# Mutating a nanobody against ribonuclease VapC

The target was ribonuclease VapC from Bacteroidota: MKKYLLDTNICIYYLNGKFSLDTKIEEIGLDNCFVSEITIAELKFGAENSLYVERNRQVVSSFQSKIQIIPIFGALDFYAKEKSRLRKSGISVDEFDLLIGATAVTNGLIMVTNNQSHFRVIDNIEIADWTVKV

The starting nanobody, numbered sequentially rather than by an antibody scheme: EVQLVESGGGLVQAGGSLRLSCAASGFTLSKEDMGWYRQAPGKQRVVVASIASDGDSKYPDSVKGRFTISRDNAKNTVYLQMNSLKPEDTAVYYCAKVGFLDSVSEHWGQGTQVTVSS

Backbone model:
């Protein structure tokens, strides 16, 4: 069974009921979906910066209790090599995107994102976009 | 089908008042957080008031004390009372649902124009 790492925007869309992602994740199975701890950090920051801080904190807390979370520590060697390679090639990549993408590659996960260009420069990455209508 | 219909805009002199209405259909207003937004020409749409399902309301400093958001759940309608209007309040005003992390609904109405003359 294919296994997936969801980027932060996909998680936000899912939690807002957009793009029929609830149906898609039900088909895939939640046990086959993962997020980086970087994504959890971004969601927690989003809650602190939101109009209704406590309510959004509770949504993040509920989500993180149900989704499988992957620490970034095991991806750091790949991240460092990729960052060096991309810098030598003159390619700029957002740090969080690089850490999340490195997590996907080192754990054999398909990166789910609606921002393919942010990730496609990463060696050996496999990408899916669940926001595109079939 | 979710629909939002804004009304009550118009031309008013500085210092004047207007009351905007937002008639909602296709969802239960009492369960939602709602917001009023405005967009001046060439600018991004910005929030000017929000009201949570429990009645808590919030305002940016630029309008605090002058604008009041309210809701009538029986009429499925959200209101914006705008007092002490200034020329910089000139914009098209929209209402929308406020979702997780302030995500706004993809459902926007046509908006209602507010023009404040000096």
């Amino acid at each position: 069974m294919k296994k997936y790492l969801l980027d932060t925007n996909i998680c936000i869309y899912y939690l807002n009921g957009k793009f029929s992602l609830d149906t898609k994740i039900e088909e895939i199975g939640l046990d086959n979906c993962f997020v980086s701890e970087i994504t959890i950090a971004e969601l927690k920051f989003g809650a602190e910066n939101s109009l209704y801080v406590e309510r959004n904190r509770q949504v993040v807390s509920s989500f993180q209790s149900k989704i499988q979370i992957i620490p970034i520590f095991g991806a750091l060697d790949f991240y460092a090599k990729e960052k060096s390679r991309l810098r030598k090639s003159g390619i700029s990549v957002d740090e969080f995107d690089l850490l999340i993408g490195a997590t996907a590659v080192t754990n054999g996960l398909i990166m789910v994102t609606n921002n393919q260009s942010h990730f496609r420069v990463i060696d050996n990455i496999e990408i899916a976009d669940w926001t595109v209508k079939v | 089908e979710v629909q939002l219909v804004e009304s009550g805009g118009g031309l008013v002199q500085a210092g004047g008042s207007l009351r905007l209405s937002c008639a909602a259909s296709g969802f239960t207003l009492s369960k939602e957080d709602m917001g009023w937004y405005r967009q001046a020409p060439g600018k991004q749409r910005v929030v000017v008031a929000s009201i949570a399902s429990d009645g808590d309301s919030k305002y940016p400093d630029s309008v605090k004390g002058r604008f009041t958001i309210s809701r009538d759940n029986a009429k499925n309608t959200v209101y914006l009372q705008m007092n002490s209007l200034k020329p910089e309040d000139t914009a098209v005003y929209y209402c929308a649902k406020v979702g997780f992390l302030d995500s706004v609904s993809e459902h926007w109405g046509q908006g209602t124009q507010v023009t404040v003359s000096s």

All structures and binding outcomes here were computed, not measured in experiments.

## CDR3 and the target's helices

Step 1 made L101F and S103P in the nanobody's CDR3, and the result was predicted to bind more weakly. L101 had nestled against the target's helical residues I12, G46, A47 and N56, while S103 had hydrogen-bonded to target K18. The mutant could not be placed reliably, leaving no new contacts to explain the loss.

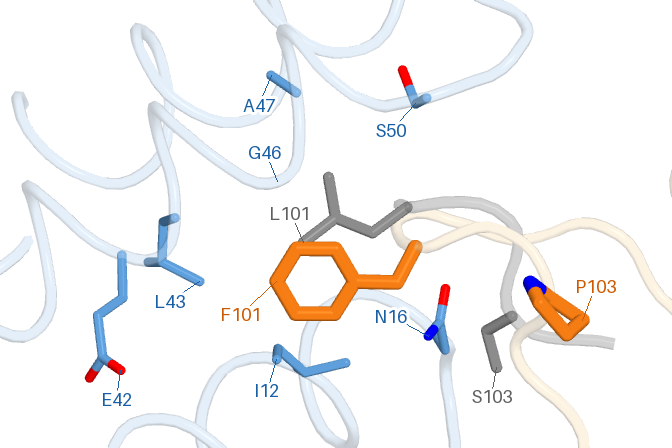
L101F and S103P near target I12, N16 and L43, with old side chains in gray, new ones in orange and target residues in blue. Only one of the repeated predictions is pictured each time, with dashes for its possible hydrogen bonds; the text counts only contacts that most of the models share.

Step 2 paired L101F with S103Q and left predicted binding about the same. The larger F101 reached target L43, V59 and V60, but its neighbor F100 lost target I12, L43 and N56, suggesting that the rings competed for space. Q103 traded serine's hydrogen bond for contact with target I12, Y13 and N16. The starting design was kept.

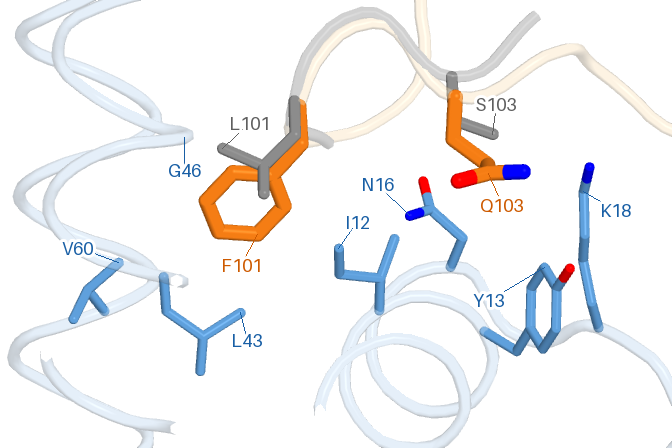
L101F and S103Q beside target I12, Y13, N16 and L43.

## Around the target's L51, Y52 and K18

In step 3, K58Y in CDR2 and L101Y were predicted to destabilize the complex greatly. K58 had rested against target L51 and Y52. A bulky, hydroxyl-tipped tyrosine may have fitted poorly in L101's largely nonpolar site, but without a trustworthy structure neither mutation could be singled out.

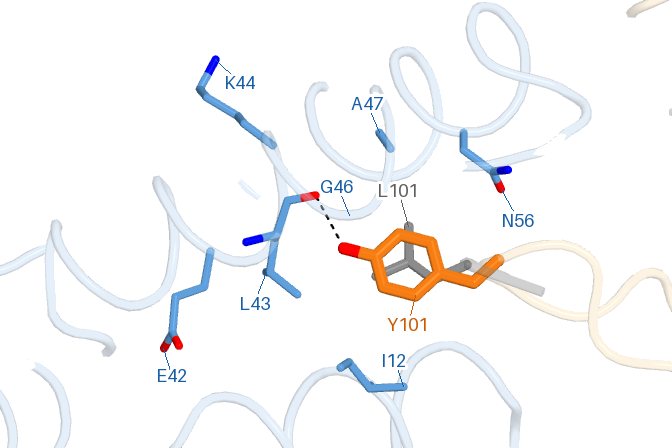
L101Y among target I12, L43, G46 and A47.

Step 4 tried D33E in CDR1 with A52I in CDR2, and this design was predicted to bind much more weakly. D33 had formed a salt bridge with target R55, and both original residues had touched target Y52. Larger side chains might have crowded that tyrosine, though no dependable binding geometry emerged.

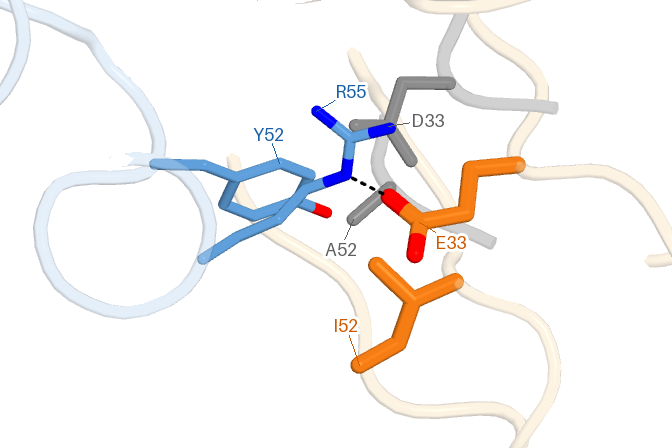
D33E and A52I next to target Y52 and R55.

Step 5 introduced K58R and, in CDR3, V104Y, which together were predicted to stabilize the complex. Arginine kept lysine's contacts with target L51 and Y52 and added a hydrogen bond to the L51 backbone, plausibly helped by its extra donor groups. Y104 retained valine's backbone bond to target K18.

Elsewhere, framework V47 met target L51, nanobody S103 switched its hydrogen bond from target K18 to N16, and nanobody D33 lost its packing on target R55 but kept the salt bridge. This became the best design so far.

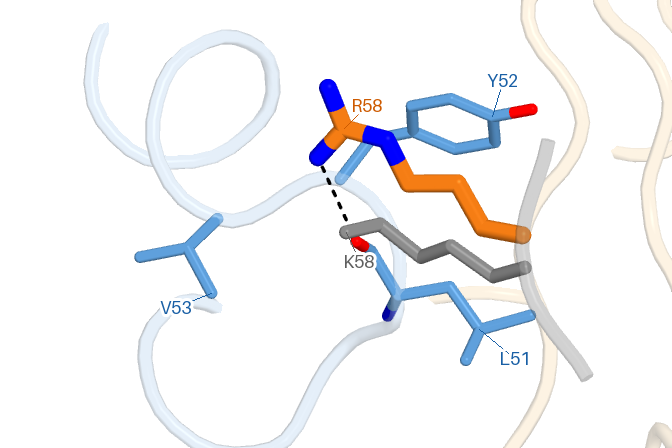
K58R alongside target L51, Y52 and V53.

With A52T and S103F, step 6 was predicted to bind more weakly than that design. T52 still touched target Y52 but lacked alanine's backbone hydrogen bond. F103 gave up the bond to target N16 and lay against Y13, N16 and K18. The added packing may not have repaid the lost polar interactions.

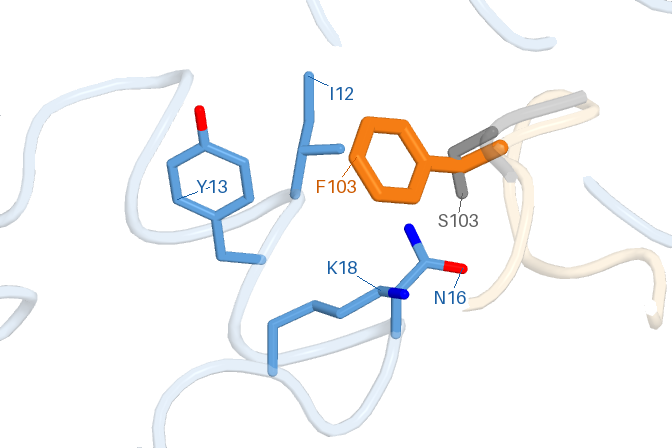
S103F near target Y13, N16 and K18.

Step 7 combined A52Y, L101I and D102I, for a large predicted destabilization. In CDR3, D102 had touched target S50 and L51 and hydrogen-bonded to the L51 backbone, which an isoleucine side chain cannot do. That was only one possible cause, since the mutant's placement was uncertain.

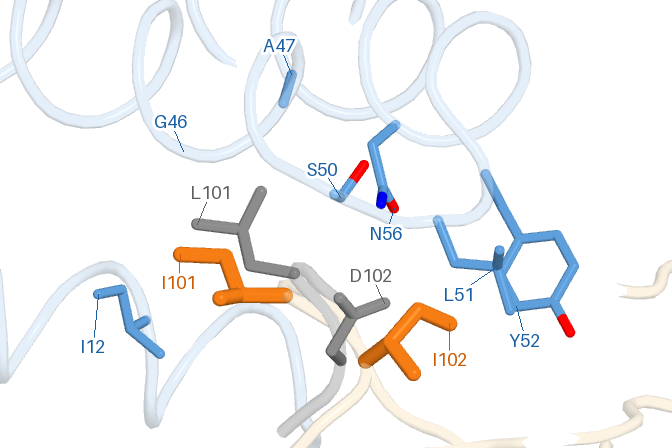
L101I and D102I by target A47, S50, L51 and N56.

Step 8 brought S57A in CDR2 together with S103Q and E106D in CDR3, and the nanobody was predicted to bind more tightly. Q103 replaced serine's hydrogen bond with packing against target I12 and N16. Position 57 still only grazed target Y52, and the marginal contact of position 106 with target K18 faded. Glutamine's length and polar tip may have suited its mixed surroundings, although it was never tested alone. All three mutations were carried forward.

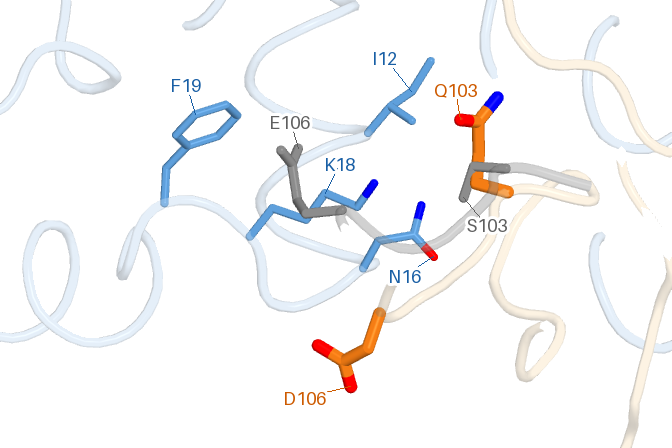
S103Q and E106D with target I12, N16 and K18.

D33M and A52T, in step 9, were predicted to stabilize the complex further. Methionine gave up the salt bridge and instead lay against target Y52 and R55, while T52 again touched target Y52 without the backbone bond. A flexible, nonpolar chain could plausibly cover the ring and the arginine's stem without the cost of burying a charge. Both mutations joined the best design so far, even though A52T had been part of a losing pair in step 6.

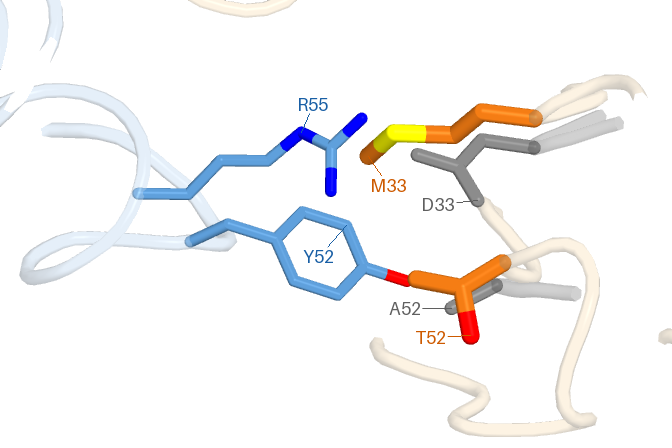
D33M and A52T beside target Y52 and R55.

Step 10 made D56E in CDR2 and Y104F, giving a design predicted to bind more weakly. The two positions kept their backbone hydrogen bonds to target Y52 and K18, respectively, so the contacts did not explain the decline.

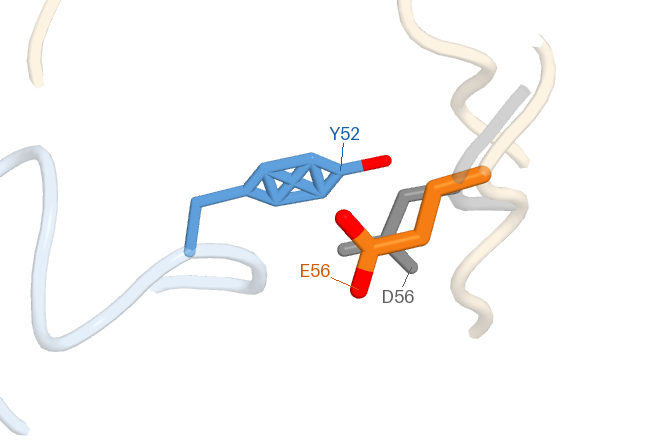
D56E next to target Y52.

For step 11, S50P in CDR2 and D106N, the prediction was a strongly destabilized complex. Proline kept the packing and backbone bond to target Y52 but lost serine's side-chain hydrogen bond, and N106 only skimmed target K18. Nanobody V47 and R58 stopped packing against target L51, while nanobody V98 and G99 gained backbone bonds to target R55. The binder may have shifted to a poorer fit on the target's loop.

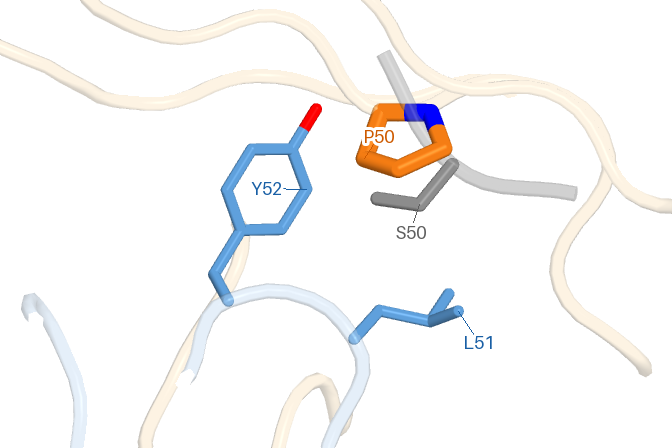
S50P by target L51 and Y52.

## Positions 100 and 101 against the helices

Step 12 combined the reversion M33D with F100P and L101F, and was predicted to bind far more weakly. F100 had spread across target I12, L15, L43, N56, V59 and V60. Proline reached only N16 and V59, though it kept the backbone bond to N16. F101 covered part of the vacated surface, apparently without compensating, and D33 exchanged methionine's packing for the old salt bridge.

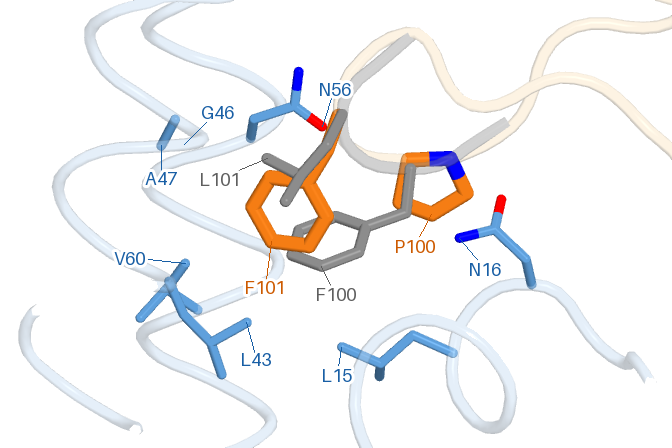
F100P and L101F among target L15, N16, L43 and V60.

In step 13, L101F and the reversion Y104V were predicted to destabilize the complex severely. F101 touched more of the helices than leucine had, and V104 kept the backbone bond to target K18. However, nanobody M33, S50 and R58 lost packing against target R55, Y52 and L51, respectively. A gain at the helices may have come at the expense of the CDR1 and CDR2 contacts.

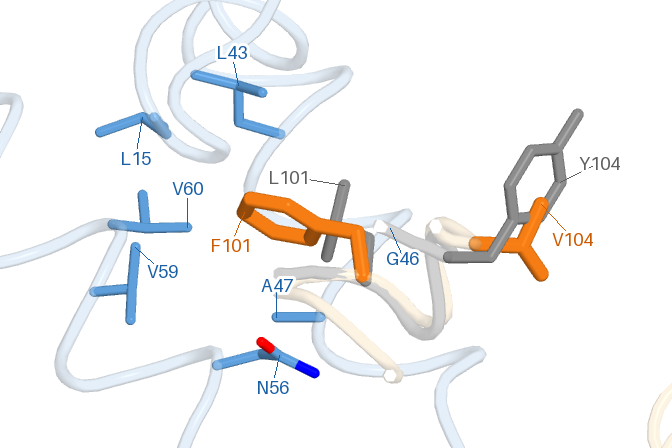
L101F and Y104V, with target L15, L43, V59 and V60.

Step 14 tested F100P and L101F by themselves, and the pair was predicted to bind more weakly than the best design so far. Proline again surrendered most of F100's contacts, and nanobody S50 lost its side-chain bond to target Y52. The drop was smaller than in step 12, which differed only by M33D, so methionine was favored over aspartate in this background.

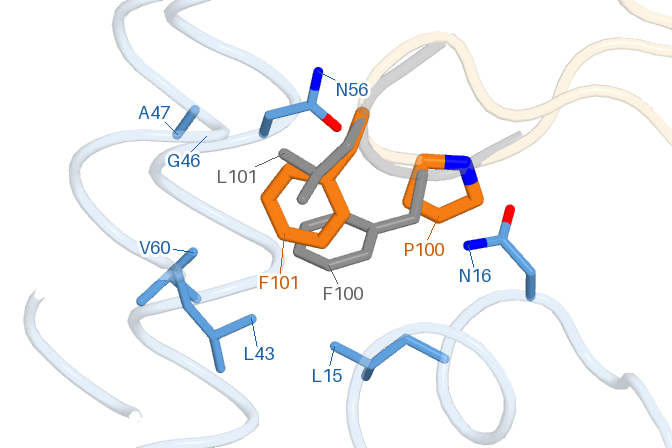
F100P and L101F near target N16, G46, A47 and N56.

Step 15 used M33D, F100Y and L101F, a set predicted to destabilize the complex. Y100 kept target L15 and V59 and gained R55, but no longer touched I12, L43, N56 or V60, all of which F101 contacted. D33 again swapped packing for the salt bridge. The rings may have competed as in step 2, so tyrosine's hydroxyl alone could not be blamed.

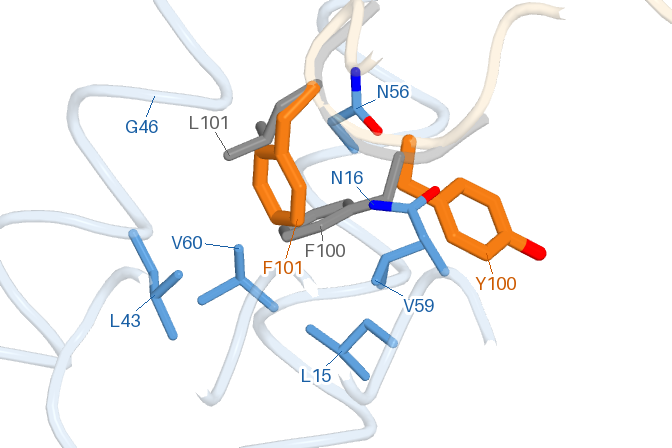
F100Y and L101F beside target L15, L43, V59 and V60.

Step 16 joined A57L and Y59K in CDR2 with L101N, and the nanobody was predicted to bind much more weakly. Positions 57 and 59 stayed at the fringe of the interface. N101 hydrogen-bonded to the backbone of target L43 and A47 but lost leucine's packing on I12 and A47. Nanobody F100 also lost target I12, and nanobody S50 lost its backbone bond to target Y52. Burying a polar amide may have cost more than its new bonds returned.

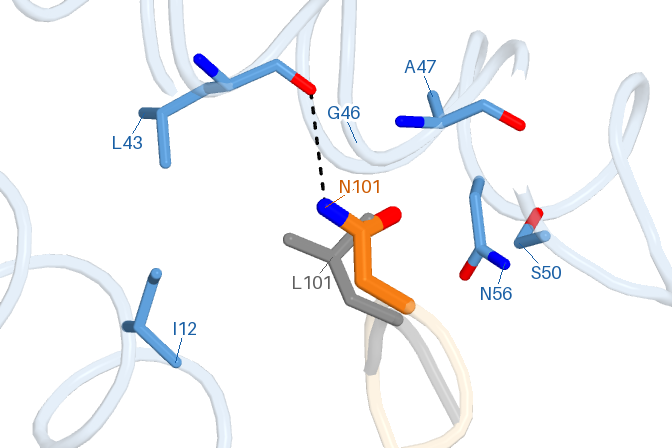
L101N among target I12, L43, A47 and N56.

## The whole interface

The best design overall came from step 9 and was predicted to bind far more tightly than the starting nanobody, in a confidently modelled complex. It carried D33M, A52T, S57A, K58R, S103Q, V104Y and E106D.

Its sequence: EVQLVESGGGLVQAGGSLRLSCAASGFTLSKEMMGWYRQAPGKQRVVVASITSDGDARYPDSVKGRFTISRDNAKNTVYLQMNSLKPEDTAVYYCAKVGFLDQYSDHWGQGTQVTVSS

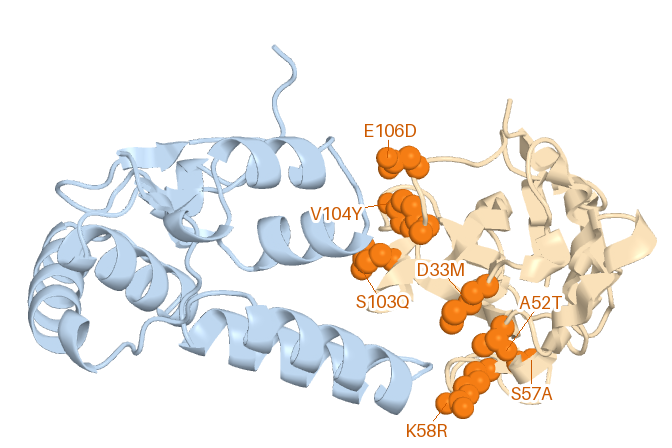
The final complex, with the target in pale blue, the nanobody in pale orange and side chains that differ from the start as orange spheres.

Against VapC's helices, the predictions favored a hydrophobic pair in CDR3: phenylalanine at 100 and the smaller leucine at 101. Beside them, the preferred design had aspartate at 102 bonding to the backbone of target L51, glutamine at 103 against target N16, and tyrosine at 104, whose backbone held target K18.

Around target L51, Y52 and R55, they favored nonpolar methionine at nanobody position 33, a small hydrogen-bonding serine at 50 and arginine at 58, with nanobody T52 and D56 also meeting the target's tyrosine.

The predictions argued against proline at 50 or 100, a polar residue at 101, and a second ring beside F100, which at best broke even. Because every step changed several residues, most of these preferences rested on combinations rather than isolated mutations.